# Side-chain replacements in a minibinder against a plasmid stabilization protein

The target is a plasmid stabilization protein from unclassified Acidobacteriota, possibly a single domain of it: MNVSEPASLELTEAVRWYEERRPGWGSRLFDSVTDALTLIEAYSEIGSVRQGPFSARQFRVRGFPYVIVYRVRSDDIYVVAVAHTSRRPGYWSHRD

The starting binder has 82 residues: MSKEEAKEVFVRLAKKNSLYDYPKSDEEAIDSFEFVLEIGETGFLVEDFAKIDDLTEDEKAFLEILAAAKSPEEFAKFLEEQ

The site combines a helical patch of the target (Trp17, Tyr18, Arg21, Trp25, Arg28 and the adjoining loop residue Arg22) with a loop running from Arg62 to Pro65. Target Arg60 and His84 sit on nearby strands.

The binder's second helix covers the helical patch, with Phe35 in the middle and Ser32, Val36 and Ile39 around it. Its third helix and two of its loops reach the rest of the site. All structures and binding changes here are computer predictions, not measurements. Each mutant is built on the current lead and compared with it, beginning with the starting binder.

## L19A + D21N + V36A

This triple replacement is computed to be unfavorable. In the lead, binder loop residue Leu19 grazes target Arg62 and Gly63, while binder Asp21 forms a salt bridge with Arg62 but also lies near the target's like-charged Asp35. Binder Val36 rests on target Trp25.

The mutant has no reliable predicted placement. Losing the salt bridge and some hydrophobic surface may outweigh any relief of repulsion, but the three effects cannot be separated.

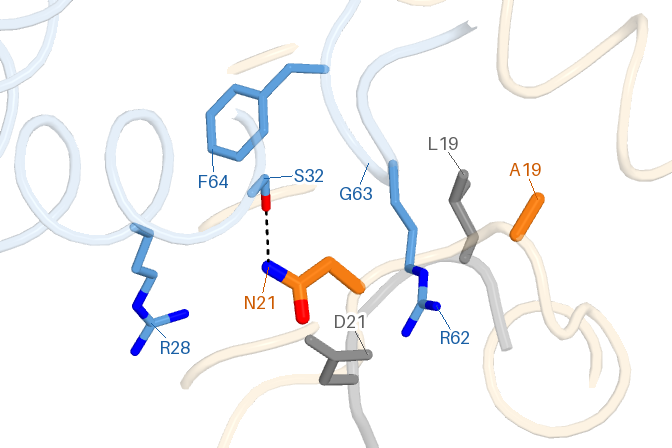
D21N and L19A near target Arg28, Arg62 and Gly63, with old side chains in gray, new ones in orange and target residues in blue. Dashes in these pictures mark polar contacts in a single prediction; the discussion ignores those that don't recur across predictions.

## L19F + D31P

The computed effect of this pair is unfavorable, and the binding geometry becomes uncertain. Binder Asp31 in the second helix has a salt bridge to target Arg22. Proline removes that charge and may distort the helix, while phenylalanine adds bulk at binder position 19, where leucine makes only light contact. Either could contribute.

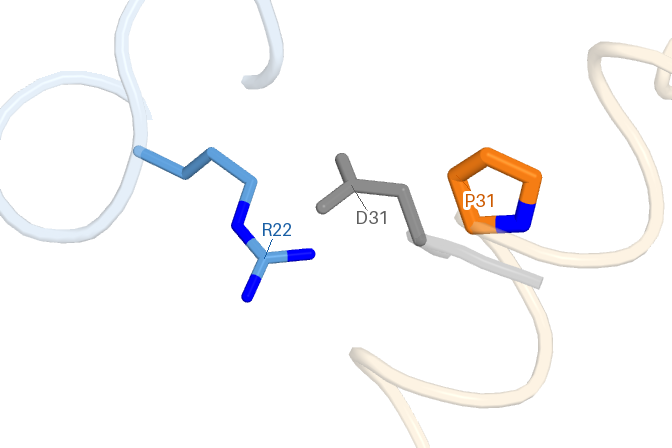
D31P beside target Arg22.

## F35D

F35D is computed to be strongly unfavorable. The binder's phenylalanine ring lies against target Tyr18, Arg21, Arg22 and Trp25, and no dependable complex emerges with aspartate there. In this binder, the small charged group apparently cannot make up for the ring's broad contact.

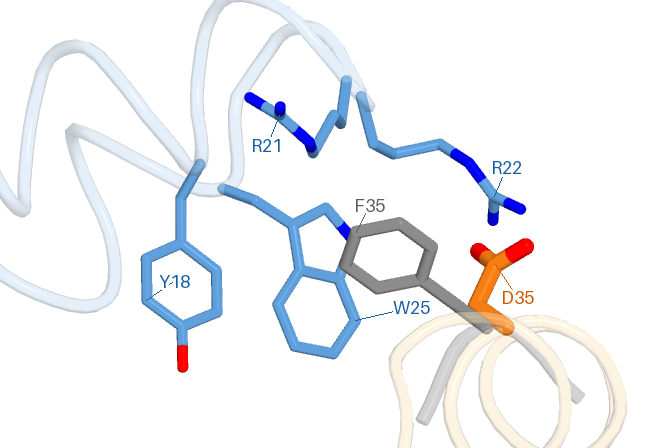
F35D laid onto the earlier design's pose, with target Tyr18, Arg21, Arg22 and Trp25.

## S32L + E41N

Together these are computed to be very unfavorable, with no trustworthy docking. Binder Ser32 touches target Trp25 and hydrogen bonds to Arg28. Binder Glu41, in the loop after the second helix, hydrogen bonds to target Tyr18 and His84 and contacts Pro65. Leucine has no hydroxyl, and asparagine is shorter than glutamate and uncharged, so polar contacts may suffer in both places.

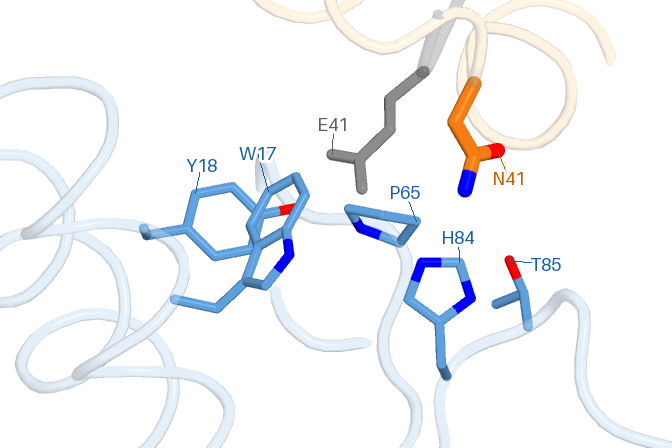
E41N near target Trp17, Tyr18, Pro65 and His84.

## F35Y + I39L

This mutant is computed to be markedly unfavorable, and its position on the target is unresolved. Both replacements look conservative. One adds a hydroxyl to the binder's central ring, and the other moves the branch point of the side chain that meets target Trp17. The fit may be sensitive to shape, though it is unclear at which position.

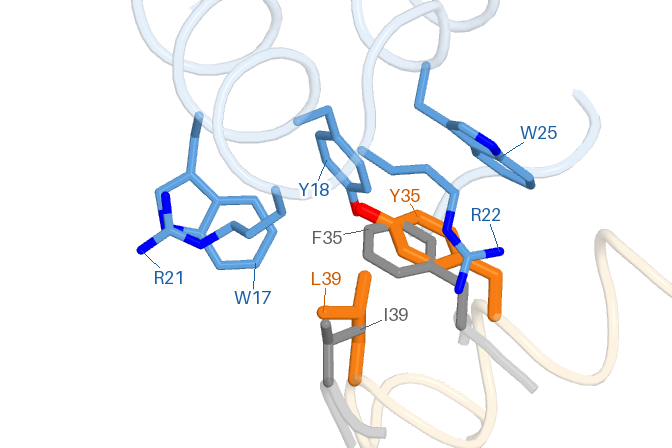
F35Y and I39L with target Trp17, Tyr18, Arg21, Arg22 and Trp25.

## F35V

Valine at binder position 35 is computed to be strongly unfavorable, again without a convincing complex. It is hydrophobic, but short and poorly suited to helices, and probably cannot fill the space between target Tyr18, Arg22 and Trp25 as the ring does.

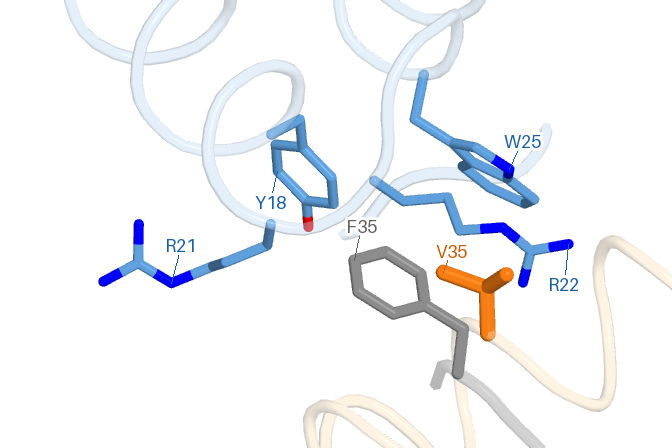
F35V among target Tyr18, Arg21, Arg22 and Trp25.

## P23E + S32Y

The pair is computed to be favorable and becomes the current lead. Binder Tyr32 gives up serine's hydrogen bond to target Arg28 but keeps the Trp25 contact. It also reaches target Gly63, packing against it and hydrogen bonding to its backbone.

Nearby, binder Leu19 gains a contact with target Arg60 and a backbone-to-backbone hydrogen bond with Gly63. Binder Ile39 picks up target Arg21, while the binder's Val36 loses Trp25 and its Phe44 loses Gly63.

Tyrosine bridging the two parts of the site is a plausible explanation. Binder position 23 has no lasting target contact before or after, but removing its proline could alter the loop, so the credit stays with the pair.

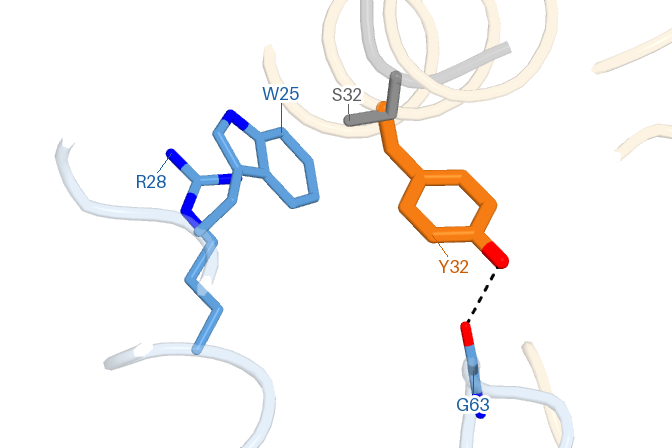
S32Y with target Trp25, Arg28 and Gly63.

## Y20T + Y32K

Replacing these two tyrosines is computed to be highly unfavorable and leaves the binding mode undefined. Both binder rings lie against target Gly63, whose lack of a side chain lets them approach the backbone. Threonine has less reach, and lysine brings positive charge to an arginine-rich surface, so either may be costly.

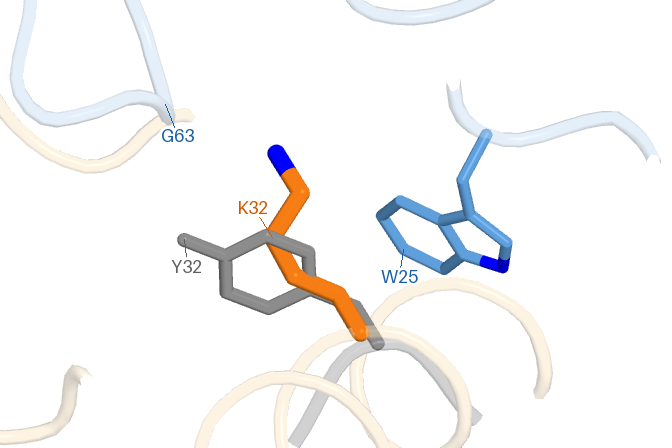
Y32K beside target Trp25 and Gly63.

## Y32Q + F35W

Here the computed result is strongly unfavorable, with no well-defined complex. Glutamine can hydrogen bond but lacks the flat ring that binder Tyr32 places against target Trp25 and Gly63. Tryptophan may also be too large for the space that binder Phe35 occupies.

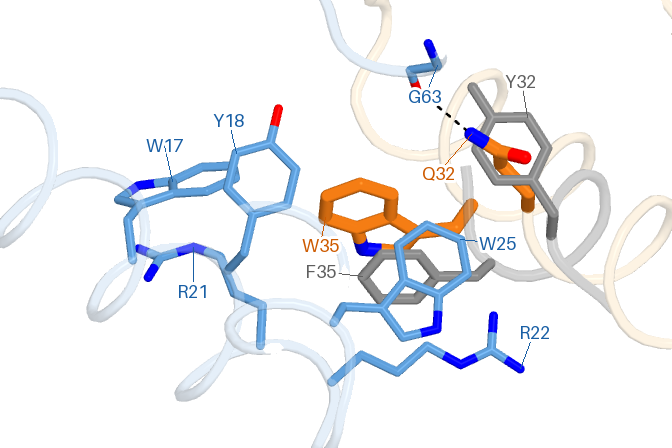
F35W and Y32Q with target Trp17, Tyr18, Arg22, Trp25 and Gly63.

## E38Q

E38Q is computed to be about neutral, so the lead stays. Binder Glu38, in the second helix, forms a salt bridge with target Arg22, whereas glutamine makes no persistent target contact. The bridge seems to add little, perhaps because binder Asp31 also pairs with that arginine.

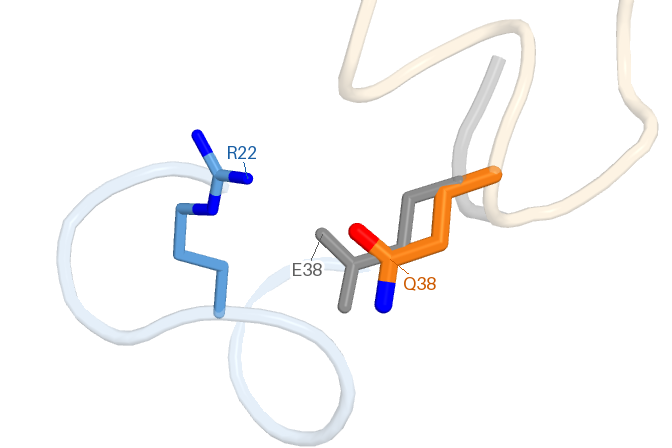
E38Q beside target Arg22.

## Y32W + D48N

This combination is computed to be very unfavorable, and the binder cannot be placed reliably. Tryptophan keeps an aromatic ring at binder position 32 but lacks tyrosine's hydroxyl, the likely partner of the target's Gly63 backbone. Asparagine removes the charge behind the salt bridge from binder Asp48, in the third helix, to target Arg60. Either loss could be responsible.

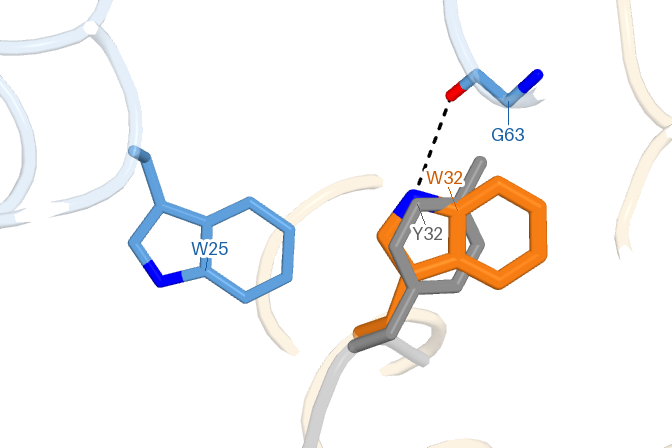
Y32W near target Trp25 and Gly63.

## I39M + F44L

These replacements are computed to be strongly unfavorable, although the modelled contacts change little. Binder Met39 touches target Trp17 and Arg21, as isoleucine does. Binder Leu44 keeps phenylalanine's contact with target Pro65 and adds Arg60. Elsewhere, binder Asp31 gains a salt bridge to target Arg28, and binder Phe35 loses target Arg21. These shifts do not explain so large a drop.

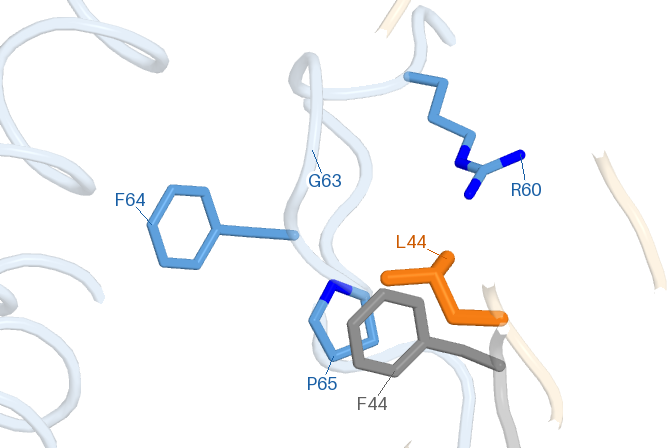
F44L with target Arg60, Gly63, Phe64 and Pro65.

## F35L + I39R

The computed outcome is sharply unfavorable, with no credible arrangement of the two proteins. Leucine shortens the binder's central side chain. Arginine puts a positive charge where binder Ile39 meets target Trp17 and Arg21, so repulsion is plausible, though its share of the loss is unknown.

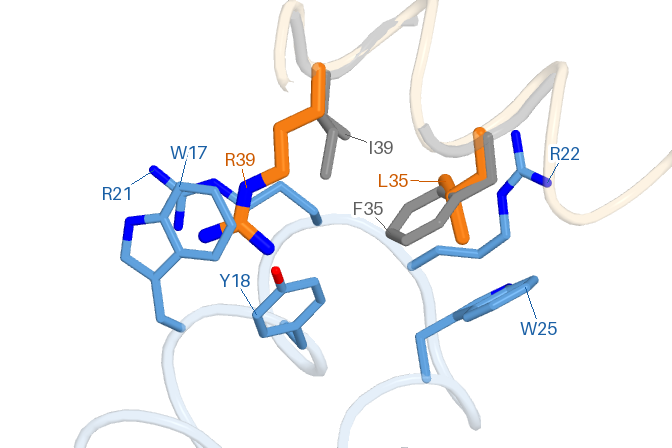
F35L and I39R laid onto the earlier design's pose, with target Trp17, Tyr18, Arg21, Arg22 and Trp25.

## F35M

Methionine at binder position 35 is computed to be favorable, and this mutant takes over as the current lead. It keeps the ring's contacts with target Tyr18, Arg22 and Trp25 and lets go of Arg21, while binder Ile39 gains target Tyr18. As the only replacement, it earns the credit. Its flexible, unbranched chain may let the helix settle more comfortably against the patch.

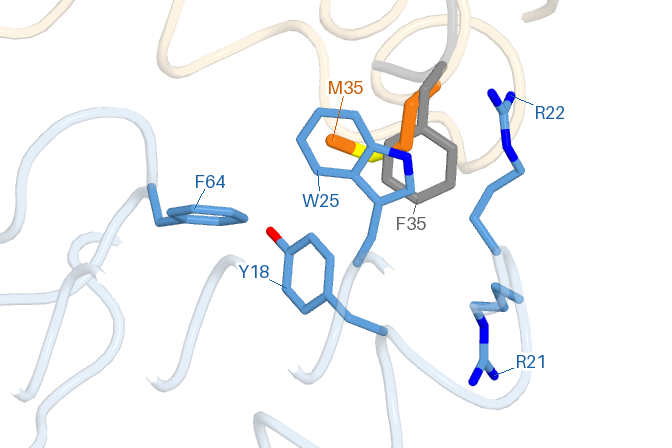
F35M with target Tyr18, Arg21, Arg22, Trp25 and Phe64.

## E38Q

On the Met35 lead, E38Q is again computed to be essentially neutral and is not kept. The binder's salt bridge to target Arg22 gives way to a glancing contact, further suggesting that this charge is dispensable.

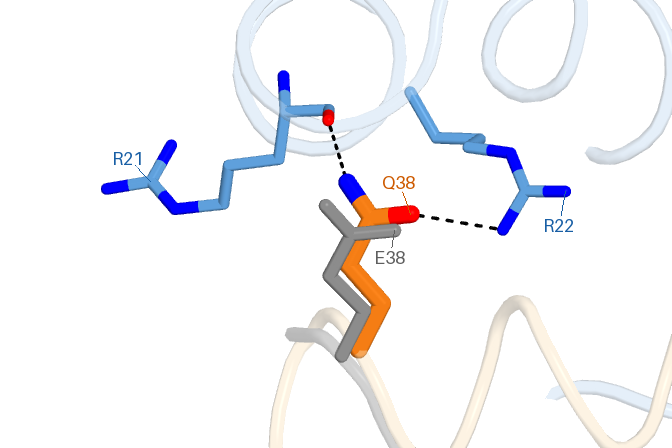
E38Q near target Arg21 and Arg22.

## Y22F + M35D + E38Q

All three together are computed to be favorable, giving a new lead. Binder Asp35 loses methionine's contact with target Tyr18 but still lies against Arg22 and Trp25, now with a salt bridge to the first and a hydrogen bond to the second. The binder's Asp31 and Gln38 no longer pair with target Arg22.

Binder Ile39 spreads onto target Arg22 and Trp25, and binder Val36 regains Trp25. In the binder's loop, Phe22 only brushes target Arg28 and Arg62, much as tyrosine brushes Arg62.

Aspartate at this position is computed to be strongly unfavorable in the starting binder, so context matters. Tyr32 may now help hold the binder in place, and neutralizing Glu38 may leave target Arg22 free for Asp35. Neither idea is tested on its own.

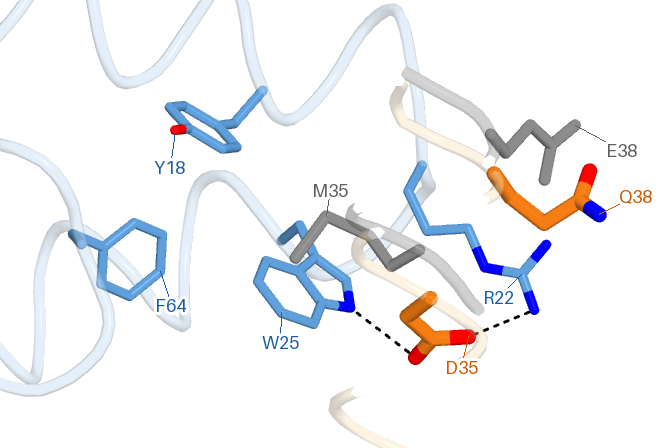
M35D and E38Q with target Tyr18, Arg22, Trp25 and Phe64.

## The resulting design

This last lead is the best overall. It carries Y22F + P23E + S32Y + F35D + E38Q and is predicted to bind far better than the starting binder, with a confidently modelled interface.

Its sequence is: MSKEEAKEVFVRLAKKNSLYDFEKSDEEAIDYFEDVLQIGETGFLVEDFAKIDDLTEDEKAFLEILAAAKSPEEFAKFLEEQ

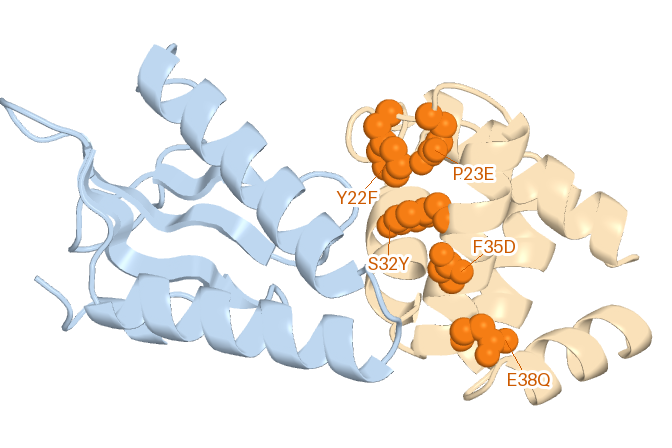
The whole final complex, with the target in pale blue, the binder in pale orange and side chains that differ from the start as orange spheres.

## What this target wants from a binder

The predictions favor a helix laid across the target's aromatic and arginine patch, with a loop running along target Arg62 and Gly63. At binder position 32 they favor tyrosine, which spans target Trp25 and Gly63. Mutants with leucine, lysine, glutamine or tryptophan there all fare badly, though each carries a second replacement.

Binder position 35 depends on its surroundings. Methionine is favored over phenylalanine in the Tyr32 binder, and aspartate is favored once Phe22 and Gln38 accompany it, pairing with target Arg22 and Trp25. Valine or aspartate alone in the starting binder is disfavored, as are the combinations containing tyrosine, tryptophan or leucine at 35.

The best model also keeps the binder's hydrophobic Val36, Ile39 and Phe44, and its Leu19 and Tyr20 against target Gly63. Binder Glu41 hydrogen bonds to target Tyr18 and His84, and binder Asp48 pairs with target Arg60. The charge at binder position 38 appears optional. On the weaker evidence of combined replacements, the predictions argue against positive charge facing the target's arginines, proline within the contact helix, and trimming several contacting side chains at once.